User: I have a kinesin light chain domain from Penicillium as the target and an 80-residue minibinder to improve. What chemical problem does this site pose?

Expert: It mixes grease and charge. The target's L22, W26 and M19 offer a hydrophobic strip, but acidic E10, E34 and E41 lie close by, with K5 and H31 adding basic or polar character. A binder has to cover the strip without leaving those charges badly matched. Structures and binding effects alike are computed here, the effects coming from how a structure prediction model scores the interface; nothing is measured.

User: The target sequence is: METRKTKFGEDHPDTLTSMANLAFTWKSSGHDAEAISLLRESLTKQKQTLGLSHPTTLSNSETLSEWETKLAR
The starting binder is: SEEAEIEAIRGLPIEEAIDKLIEVVSGSTSKLYKTLYRLLFLMKELPLSEQQKRKRRDAIIDVLLAVVRAEAEAEAAANN

Predicted starting complex, target first:
């Protein structure tokens, strides 16, 4: 199914890891809004696949909160 | 293959690689691919060094390879 094809590829743990890495790379360029959006998207899917208590989910959640706080300033 | 075509982009001169990646993600209804399109377009507009462009190119290629590999795995599982 076309709709489910995007769910498999885009929700795969390797894809989510790559999205987070892309977000970290983009953060260094001063375009924090784009990096935050990408990390938030990856985090949302990590909560669904790994769970709220998973170390990776917790670490990325802390990072996202730090980025969002600094951007608001 | 689609995976091989995407991997080969690493070997292109940086400006050609950016243009090729834009072609790869263009026209998709995928939210992820639309995000990648915007990031690639920003790479052309921003005063990035060649090293910064290369890091972002490689990170975007890694995302695309992960998607393509995961889709191939899902298709293989569905056929079994």
């Amino acid at each position: 199914m076309e709709t489910r094809k995007t769910k498999f590829g885009e929700d795969h743990p390797d894809t989510l890891t790559s999205m987070a890495n892309l977000a970290f790379t983009w953060k260094s360029s001063g375009h924090d809004a784009e990096a935050i959006s990408l990390l938030r998207e990856s985090l949302t899917k990590q909560k669904q696949t790994l769970g709220l208590s998973h170390p990776t989910t917790l670490s990325n959640s802390e990072t996202l909160s730090e980025w969002e706080t600094k951007l608001a300033r | 293959s689609e995976e091989a075509e995407i991997e080969a982009i690493r070997g292109l001169p940086i400006e050609e690689a950016i243009d090729k990646l834009i072609e790869v993600v263009s026209g998709s209804t995928s939210k992820l691919y639309k995000t990648l399109y915007r990031l690639l377009f920003l790479m052309k507009e921003l005063p990035l060094s060649e090293q910064q462009k290369r890091k972002r190119r490689d990170a975007i290629i890694d995302v695309l390879l992960a998607v393509v590999r995961a889709e191939a795995e899902a298709e293989a599982a569905a056929n079994n």

Expert: In the starting model, binder helices 3 and 4 do most of the work. Binder L39, L42 and M43 cover the target's W26, while A59, I60 and V63 line its L22.

User: What happens to affinity for the target when L42V+D62Q is introduced into the binder, in helices 3 and 4?

Expert: Predicted affinity holds steady, so the start remains the best design so far. L42 packs on the target's W26 and E34, and the shorter V42 only grazes them. D62 has slight contact with the target's S18, and so does Q62. Neighboring side chains probably keep W26 covered.

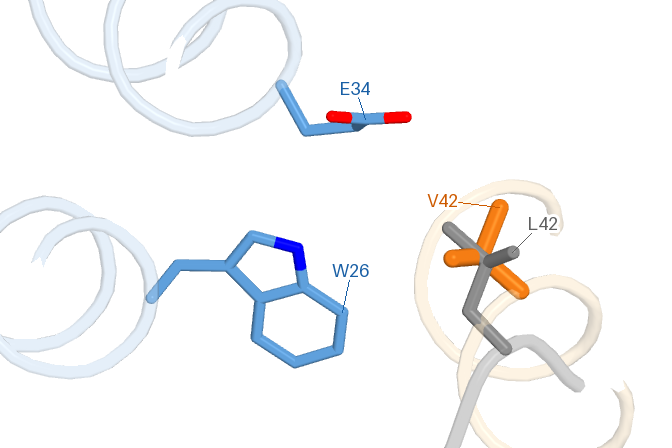
L42V in the binder, with the old side chain gray, the new one orange and the target's W26 and E34 blue. Dashes in these pictures mark polar contacts in a single prediction; only those that persist from model to model count as bonds in the text.

User: What does L32V+L48K do to binding? One edit is in helix 3, the other in a loop.

Expert: Nothing notable; predicted binding holds steady, and the start is kept. V32 still packs on the target's E10 but loses M19. K48 gains a hydrogen bond to the target's H31, and binder K31 gains one from its backbone to E10, while A70 loses G9. The gains and losses plausibly offset each other.

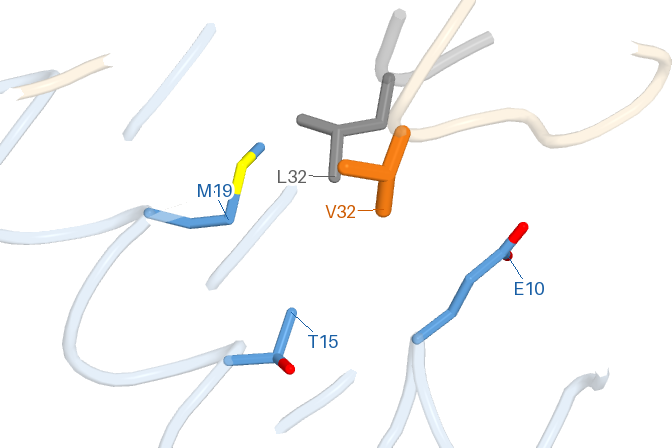
L32V in the binder, near the target's E10, T15 and M19.

User: Would you expect L32D+L39N, both in helix 3, to help this binder engage the target?

Expert: No, it should hinder engagement severely, and the start stays in place. L32 packs on the target's E10 and M19, and L39 on L22, W26 and E34. With both replaced, the model no longer settles on a reliable binding arrangement. D32 would bring negative charge toward acidic E10, a likely problem, though the pair doesn't show which edit does the damage.

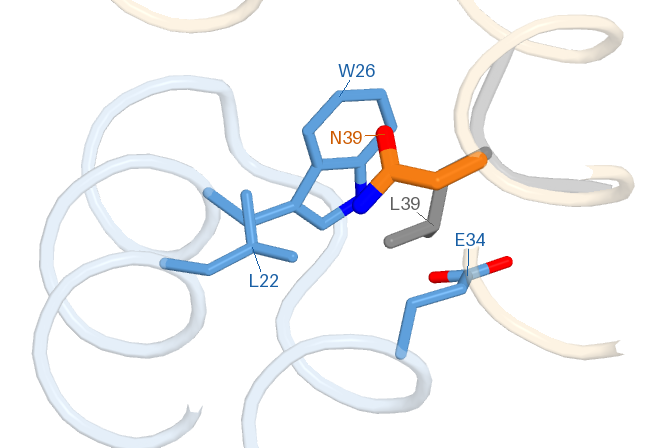
L39N laid onto the earlier design's pose, with the target's L22, W26 and E34.

User: True or false: K31P+L39N, again in helix 3, strengthens binding to the target.

Expert: True, predicted binding improves, and this variant becomes the best design so far. N39 gives up L39's packing on the target's L22 and E34, but hydrogen-bonds to W26 and packs on W26 and L38. P31 makes only slight contact with E10 and E41. The new polar contact may help, but V63 also loses L22 and A70 loses G9, so the contacts don't fully explain the gain or divide it between the edits.

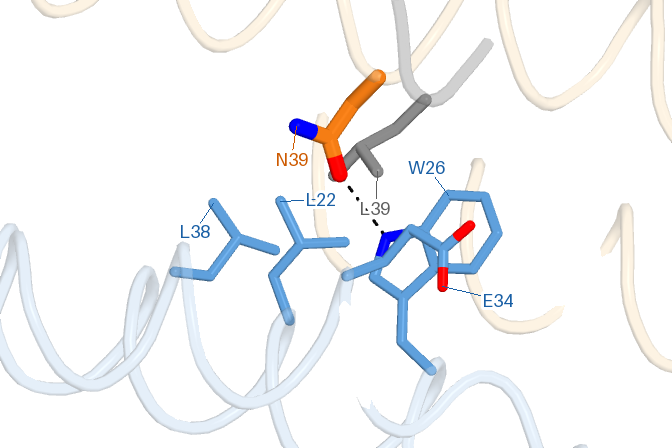
L39N in the binder, beside the target's L22, W26, E34 and L38.

User: Building on P31 and N39, what happens to affinity with L46A+A59S, in a loop and helix 4?

Expert: Predicted affinity falls, so neither edit is kept. L46 packs on the target's W26, whereas A46 only brushes H31. S59 still packs on L22, as A59 does. Losing leucine's bulk over the tryptophan is a plausible cause, though S59 could contribute.

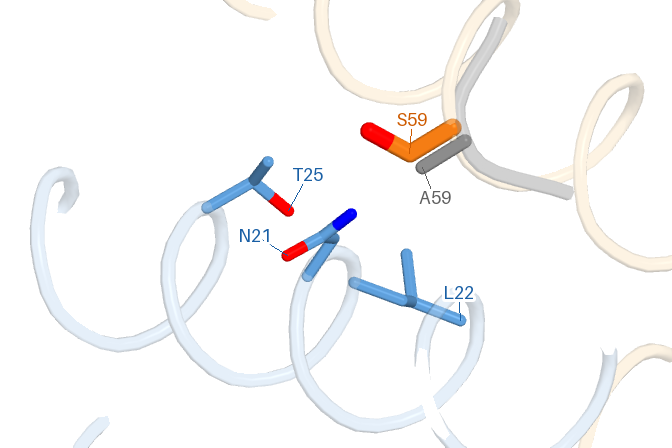
A59S in the binder, near the target's N21, L22 and T25.

User: What does E71M+A74D, toward the end of helix 4, do to binding?

Expert: Nothing notable; binding is predicted to hold steady, and the best design so far is unchanged. E71 lightly touches the target's K5 and G9, while M71 keeps only the G9 contact. A74 packs on F8, and D74 packs on K7 instead. Trading a greasy contact for one between opposite charges may roughly balance.

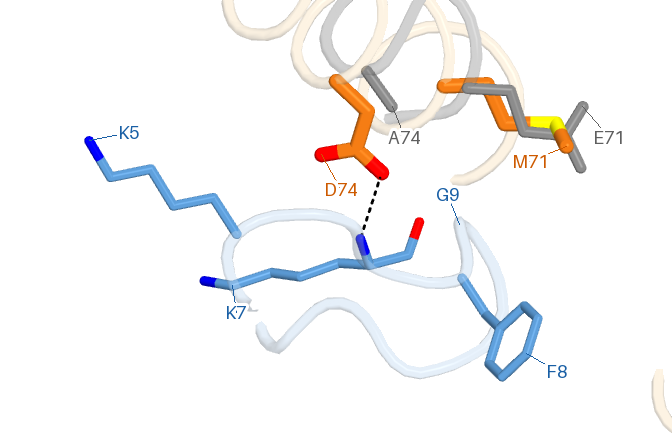
A74D and E71M in the binder, with the target's K5, K7, F8 and G9.

User: Would you expect K55S+A59L, both in helix 4, to help this binder engage the target?

Expert: No, it should hinder engagement badly, and the edits are dropped. L59 still packs on the target's L22 and adds N21; residue 55 has only slight contact with T25 before and after. The contact list shows no loss that explains the drop. Leucine's extra size may crowd a spot that suits alanine, but that remains an inference from a paired variant.

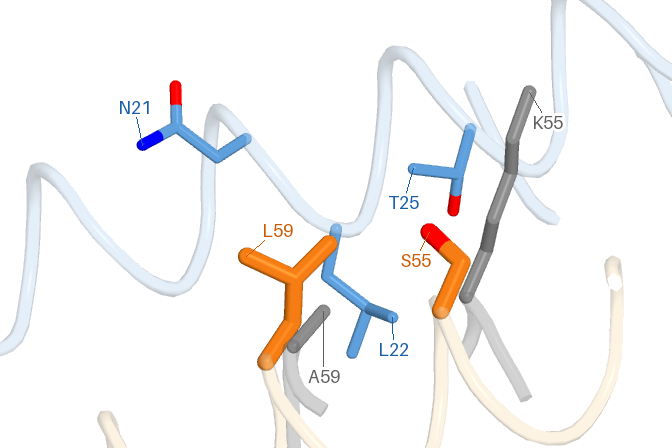
A59L and K55S in the binder, around the target's N21, L22 and T25.

User: True or false: N39L+R56I, in helices 3 and 4, strengthens binding to the target.

Expert: False; predicted binding is essentially unchanged, and N39 and R56 stay. L39 loses N39's hydrogen bond to the target's W26 but packs on L22, W26 and E34. R56 hydrogen-bonds to S29 and the backbone of T25; I56 cannot, and keeps only packing on W26. Added greasy contact, including V63 on L22, may compensate for the lost polar contacts.

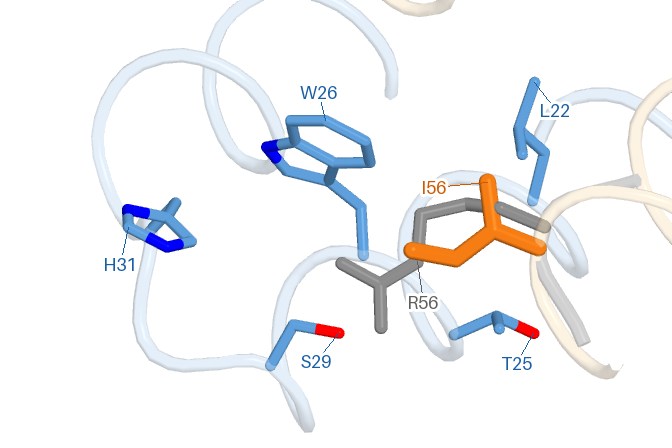
R56I in the binder, facing the target's L22, T25, W26, S29 and H31.

User: What happens to affinity when P31S+N39F is introduced into helix 3?

Expert: Predicted affinity falls, so P31 and N39 remain. S31 gains a hydrogen bond to the target's E41. F39 packs on L22, W26, E34 and L38, but loses N39's hydrogen bond to W26. That missing polar contact may matter, yet the variant makes more contacts overall, so the contacts alone don't account for the result.

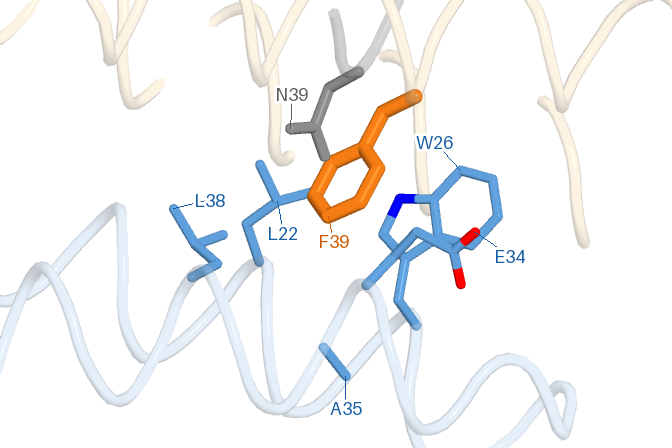
N39F in the binder, among the target's L22, W26, E34, A35 and L38.

User: What does S30N+A66H do to binding, with one edit in a loop and one in helix 4?

Expert: It weakens predicted binding greatly, and the best design so far stands. S30 hydrogen-bonds to the target's E10, and A66 packs on D14 and T15. The variant has no dependable modelled pose, so its new contacts can't be read. Histidine is much larger than alanine and may not fit, but S30N could also be responsible.

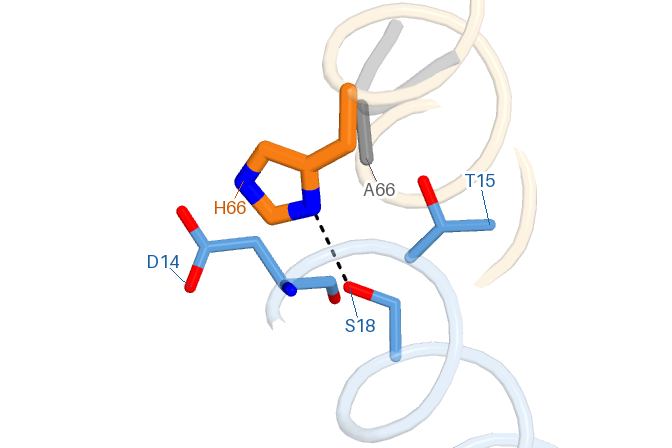
A66H in the binder, by the target's D14, T15 and S18.

User: Would you expect L46G+E73G, in a loop and helix 4, to help this binder engage the target?

Expert: No, it is predicted to hinder engagement, and both edits are left out. L46 packs on the target's W26, while E73 makes slight contact with H12. Neither glycine keeps a lasting contact. The missing side chain at 46 is the likelier loss, since it removes real packing, but the edits aren't separated.

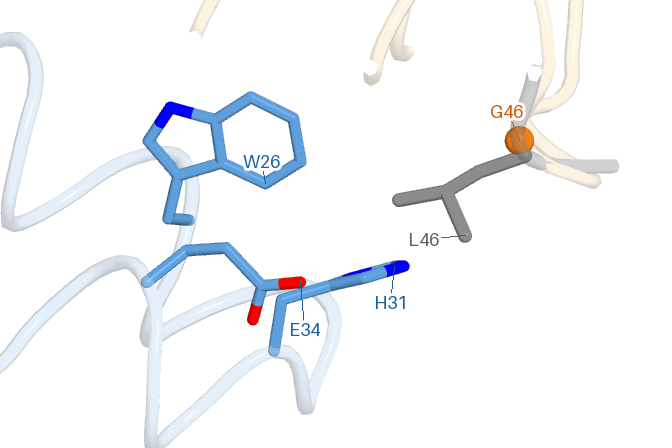
L46G in the binder, near the target's W26, H31 and E34.

User: True or false: T35V+M43Q, both in helix 3, strengthens binding to the target.

Expert: False; predicted binding gets much weaker, and T35 and M43 are retained. T35 hydrogen-bonds to and packs on the target's E41; M43 packs on W26. The variant's placement is too uncertain to read new contacts. Valine cannot offer threonine's side-chain hydrogen bond, a plausible cost, but M43Q changes at the same time.

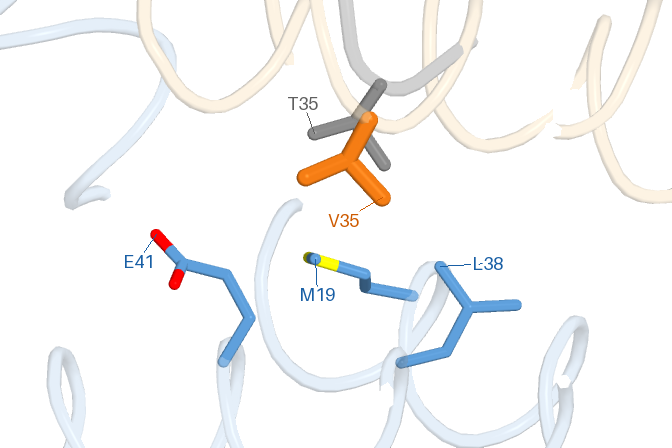
T35V in the binder, close to the target's M19, L38 and E41.

User: What happens to affinity with G11S+N39L, in helices 1 and 3?

Expert: Predicted affinity falls, and N39 is kept again. Residue 11 has no lasting target contact before or after. L39 regains packing on the target's L22 and E34 but loses N39's hydrogen bond to W26. That loss may contribute, though N39L paired with R56I came out level, so its cost depends on context or is partly G11S's doing.

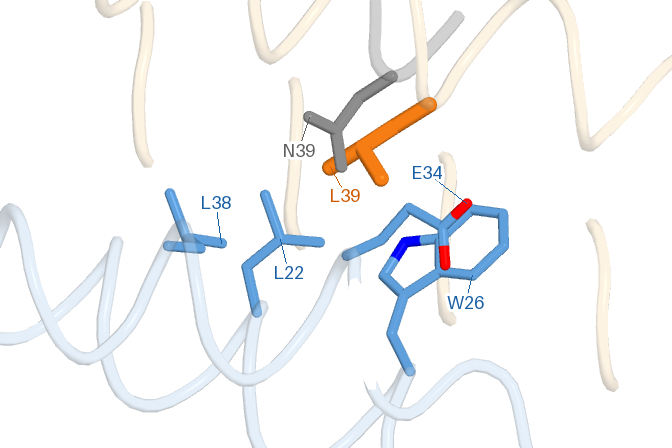
N39L in the binder, beside the target's L22, W26, E34 and L38.

User: What does L32K+V67Y, in helices 3 and 4, do to binding?

Expert: It weakens predicted binding greatly, so both original residues stay. L32 packs on the target's E10 and M19, and V67 on G9 and T15. The model finds no trustworthy pose for the variant. Tyrosine's bulk may be too much where valine fits, but K32 is an equally open suspect.

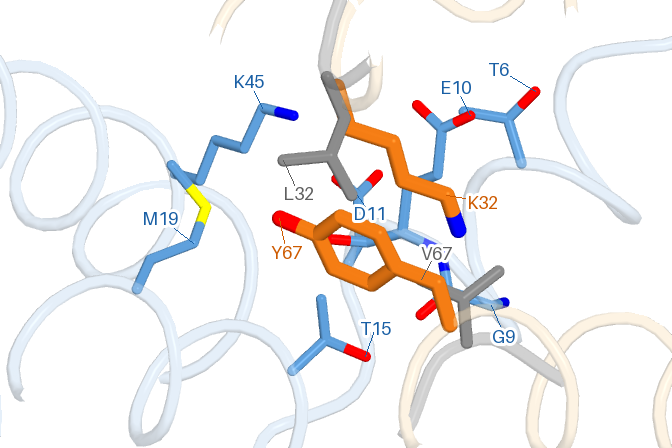
V67Y and L32K laid onto the earlier design's pose, with the target's T6, G9, E10, D11, T15, M19 and K45.

User: Would you expect P31M+M43A, both in helix 3, to help this binder engage the target?

Expert: No, it should hinder engagement severely, and the best design so far is unchanged. P31 touches the target's E10 and E41 only lightly, while M43 packs on W26. The variant's pose is unreliable. Alanine is too small to replace methionine's cover over the tryptophan, a likely factor that the pairing leaves unproven.

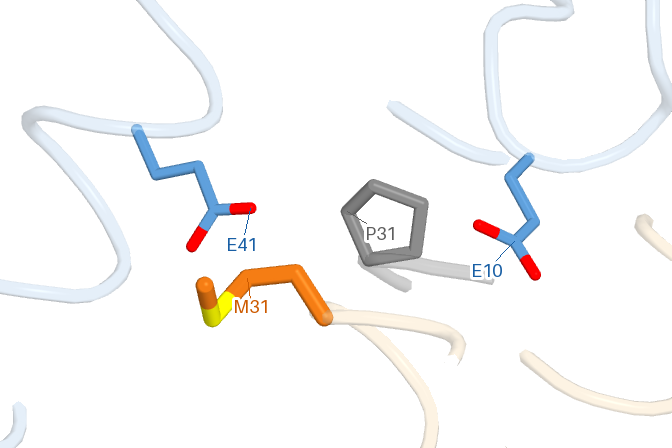
P31M in the binder, near the target's E10 and E41.

User: True or false: N39Y+L46K, in helix 3 and the loop after it, strengthens binding to the target.

Expert: True, predicted binding improves, and Y39 and K46 carry forward. N39 packs on the target's W26 and L38 with a hydrogen bond to W26. Y39 packs on both plus E34, and hydrogen-bonds to the backbone of E34 and L38. L46 packs on W26; K46 keeps that and adds H31, packing on E34 and a salt bridge with it. Pairing lysine with an acidic residue is a sensible contributor, but the edits' shares are unknown.

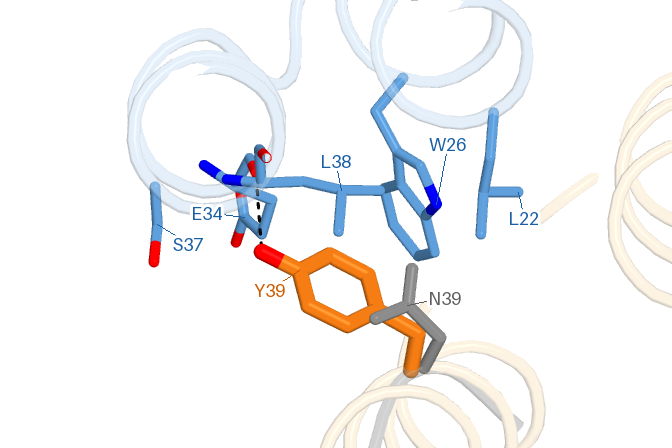
N39Y in the binder, with the target's L22, W26, E34, S37 and L38.

User: With those in place, what happens to affinity for P31K+R56K, in helices 3 and 4?

Expert: Predicted affinity rises, and this becomes the best design so far. K31 restores the starting residue and has slight contact with the target's E10 and E41. K56 keeps R56's hydrogen bonds to S29 and the backbone of T25, and its packing on T25 and W26, but loses L22. Lysine at 31 may suit the nearby acids; otherwise the contacts don't explain the gain.

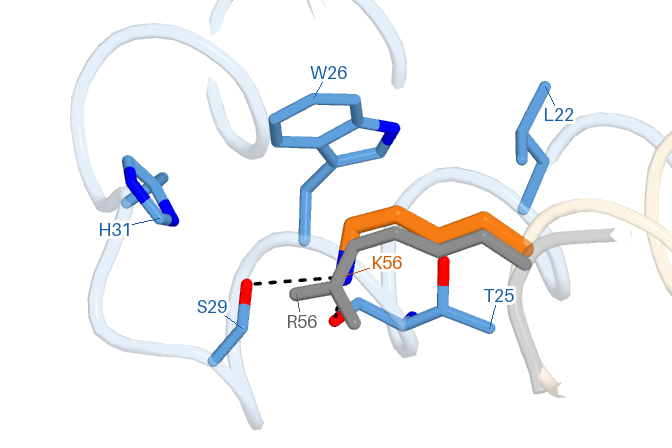
R56K in the binder, facing the target's L22, T25, W26, S29 and H31.

User: What does L42K+K56I, again in helices 3 and 4, do to binding?

Expert: Nothing notable; predicted binding holds steady, and L42 and K56 stay. K42 packs on the target's W26, as L42 does, and adds E34. I56 packs on T25 and W26 but loses K56's hydrogen bonds. K46 also loses W26, while P47 and L48 gain packing on H31 and P47's backbone hydrogen-bonds to it. These shifts plausibly cancel.

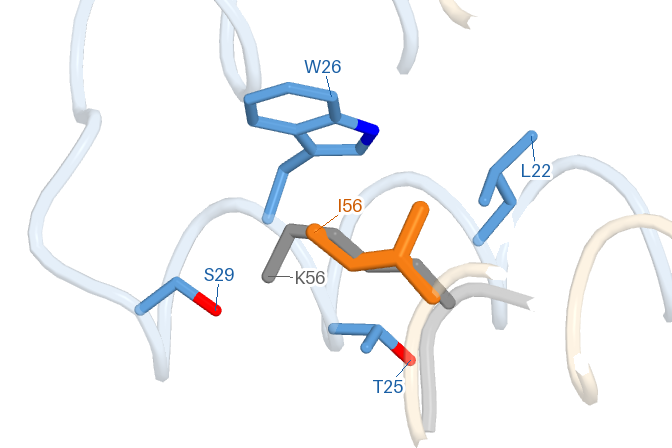
K56I in the binder, around the target's L22, T25, W26 and S29.

User: Would you expect T35A+M43N, both in helix 3, to help this binder engage the target?

Expert: No, it should hinder engagement severely, and neither edit is adopted. T35 hydrogen-bonds to and packs on the target's E41, and M43 packs on W26. No convincing pose emerges for the variant. Alanine lacks threonine's hydroxyl, and asparagine is shorter and more polar than methionine, so either could be costly.

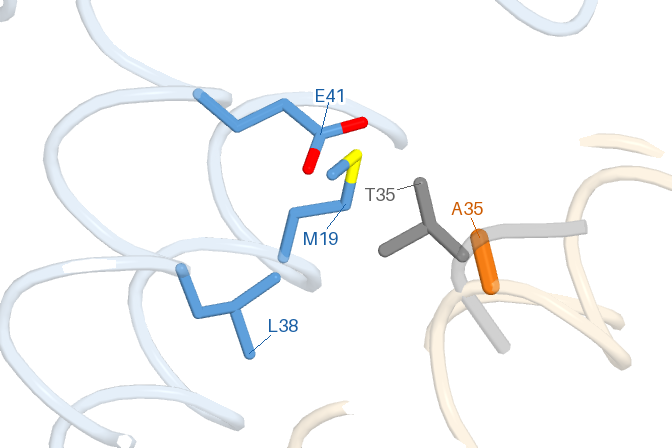
T35A laid onto the earlier design's pose, with the target's M19, L38 and E41.

User: Which design comes out on top, then?

Expert: The one carrying Y39, K46 and K56, with K31 as at the start. It is predicted to bind far better than the starting design, with a confident modelled interface.
The final sequence is: SEEAEIEAIRGLPIEEAIDKLIEVVSGSTSKLYKTLYRYLFLMKEKPLSEQQKRKKRDAIIDVLLAVVRAEAEAEAAANN

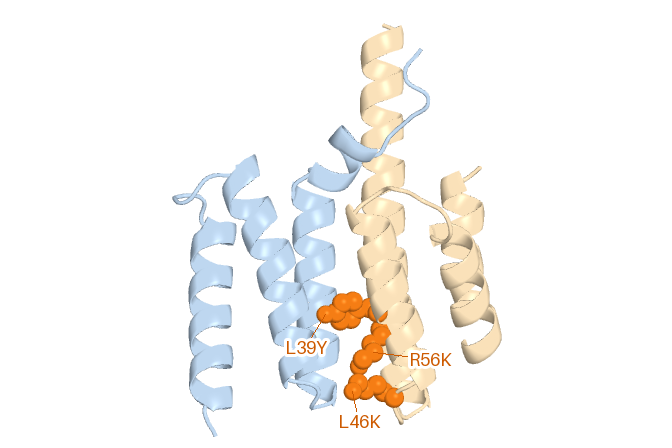
The whole final complex, with the target pale blue, the binder pale orange and the side chains that differ from the start as orange spheres.

User: What does this target want from a binder?

Expert: The predictions favor a greasy core with polar groups at its edge. Keep M43 on the target's W26: its swaps to Q, A and N all came with large predicted losses, though always beside another edit. Keep T35 by E41, with the same doubt, since both its swaps were paired with changes at M43.

At 39, tyrosine looks best, combining an aromatic ring with hydrogen bonding; phenylalanine and leucine brought no gain over asparagine. At 46, favor a long side chain, ideally lysine to meet E34, and avoid alanine or glycine. At 56, lysine sits in the best design, but arginine and isoleucine also appear workable.

On helix 4, keep A59 against L22, and keep A66 and V67 small: the bulkier swaps tried there all accompanied large losses. At 32, stay hydrophobic; valine is tolerated, while the variants with aspartate or lysine fared far worse. Position 42 is more forgiving, accepting valine or lysine. Most edits came in pairs, so treat these as leanings to test one at a time.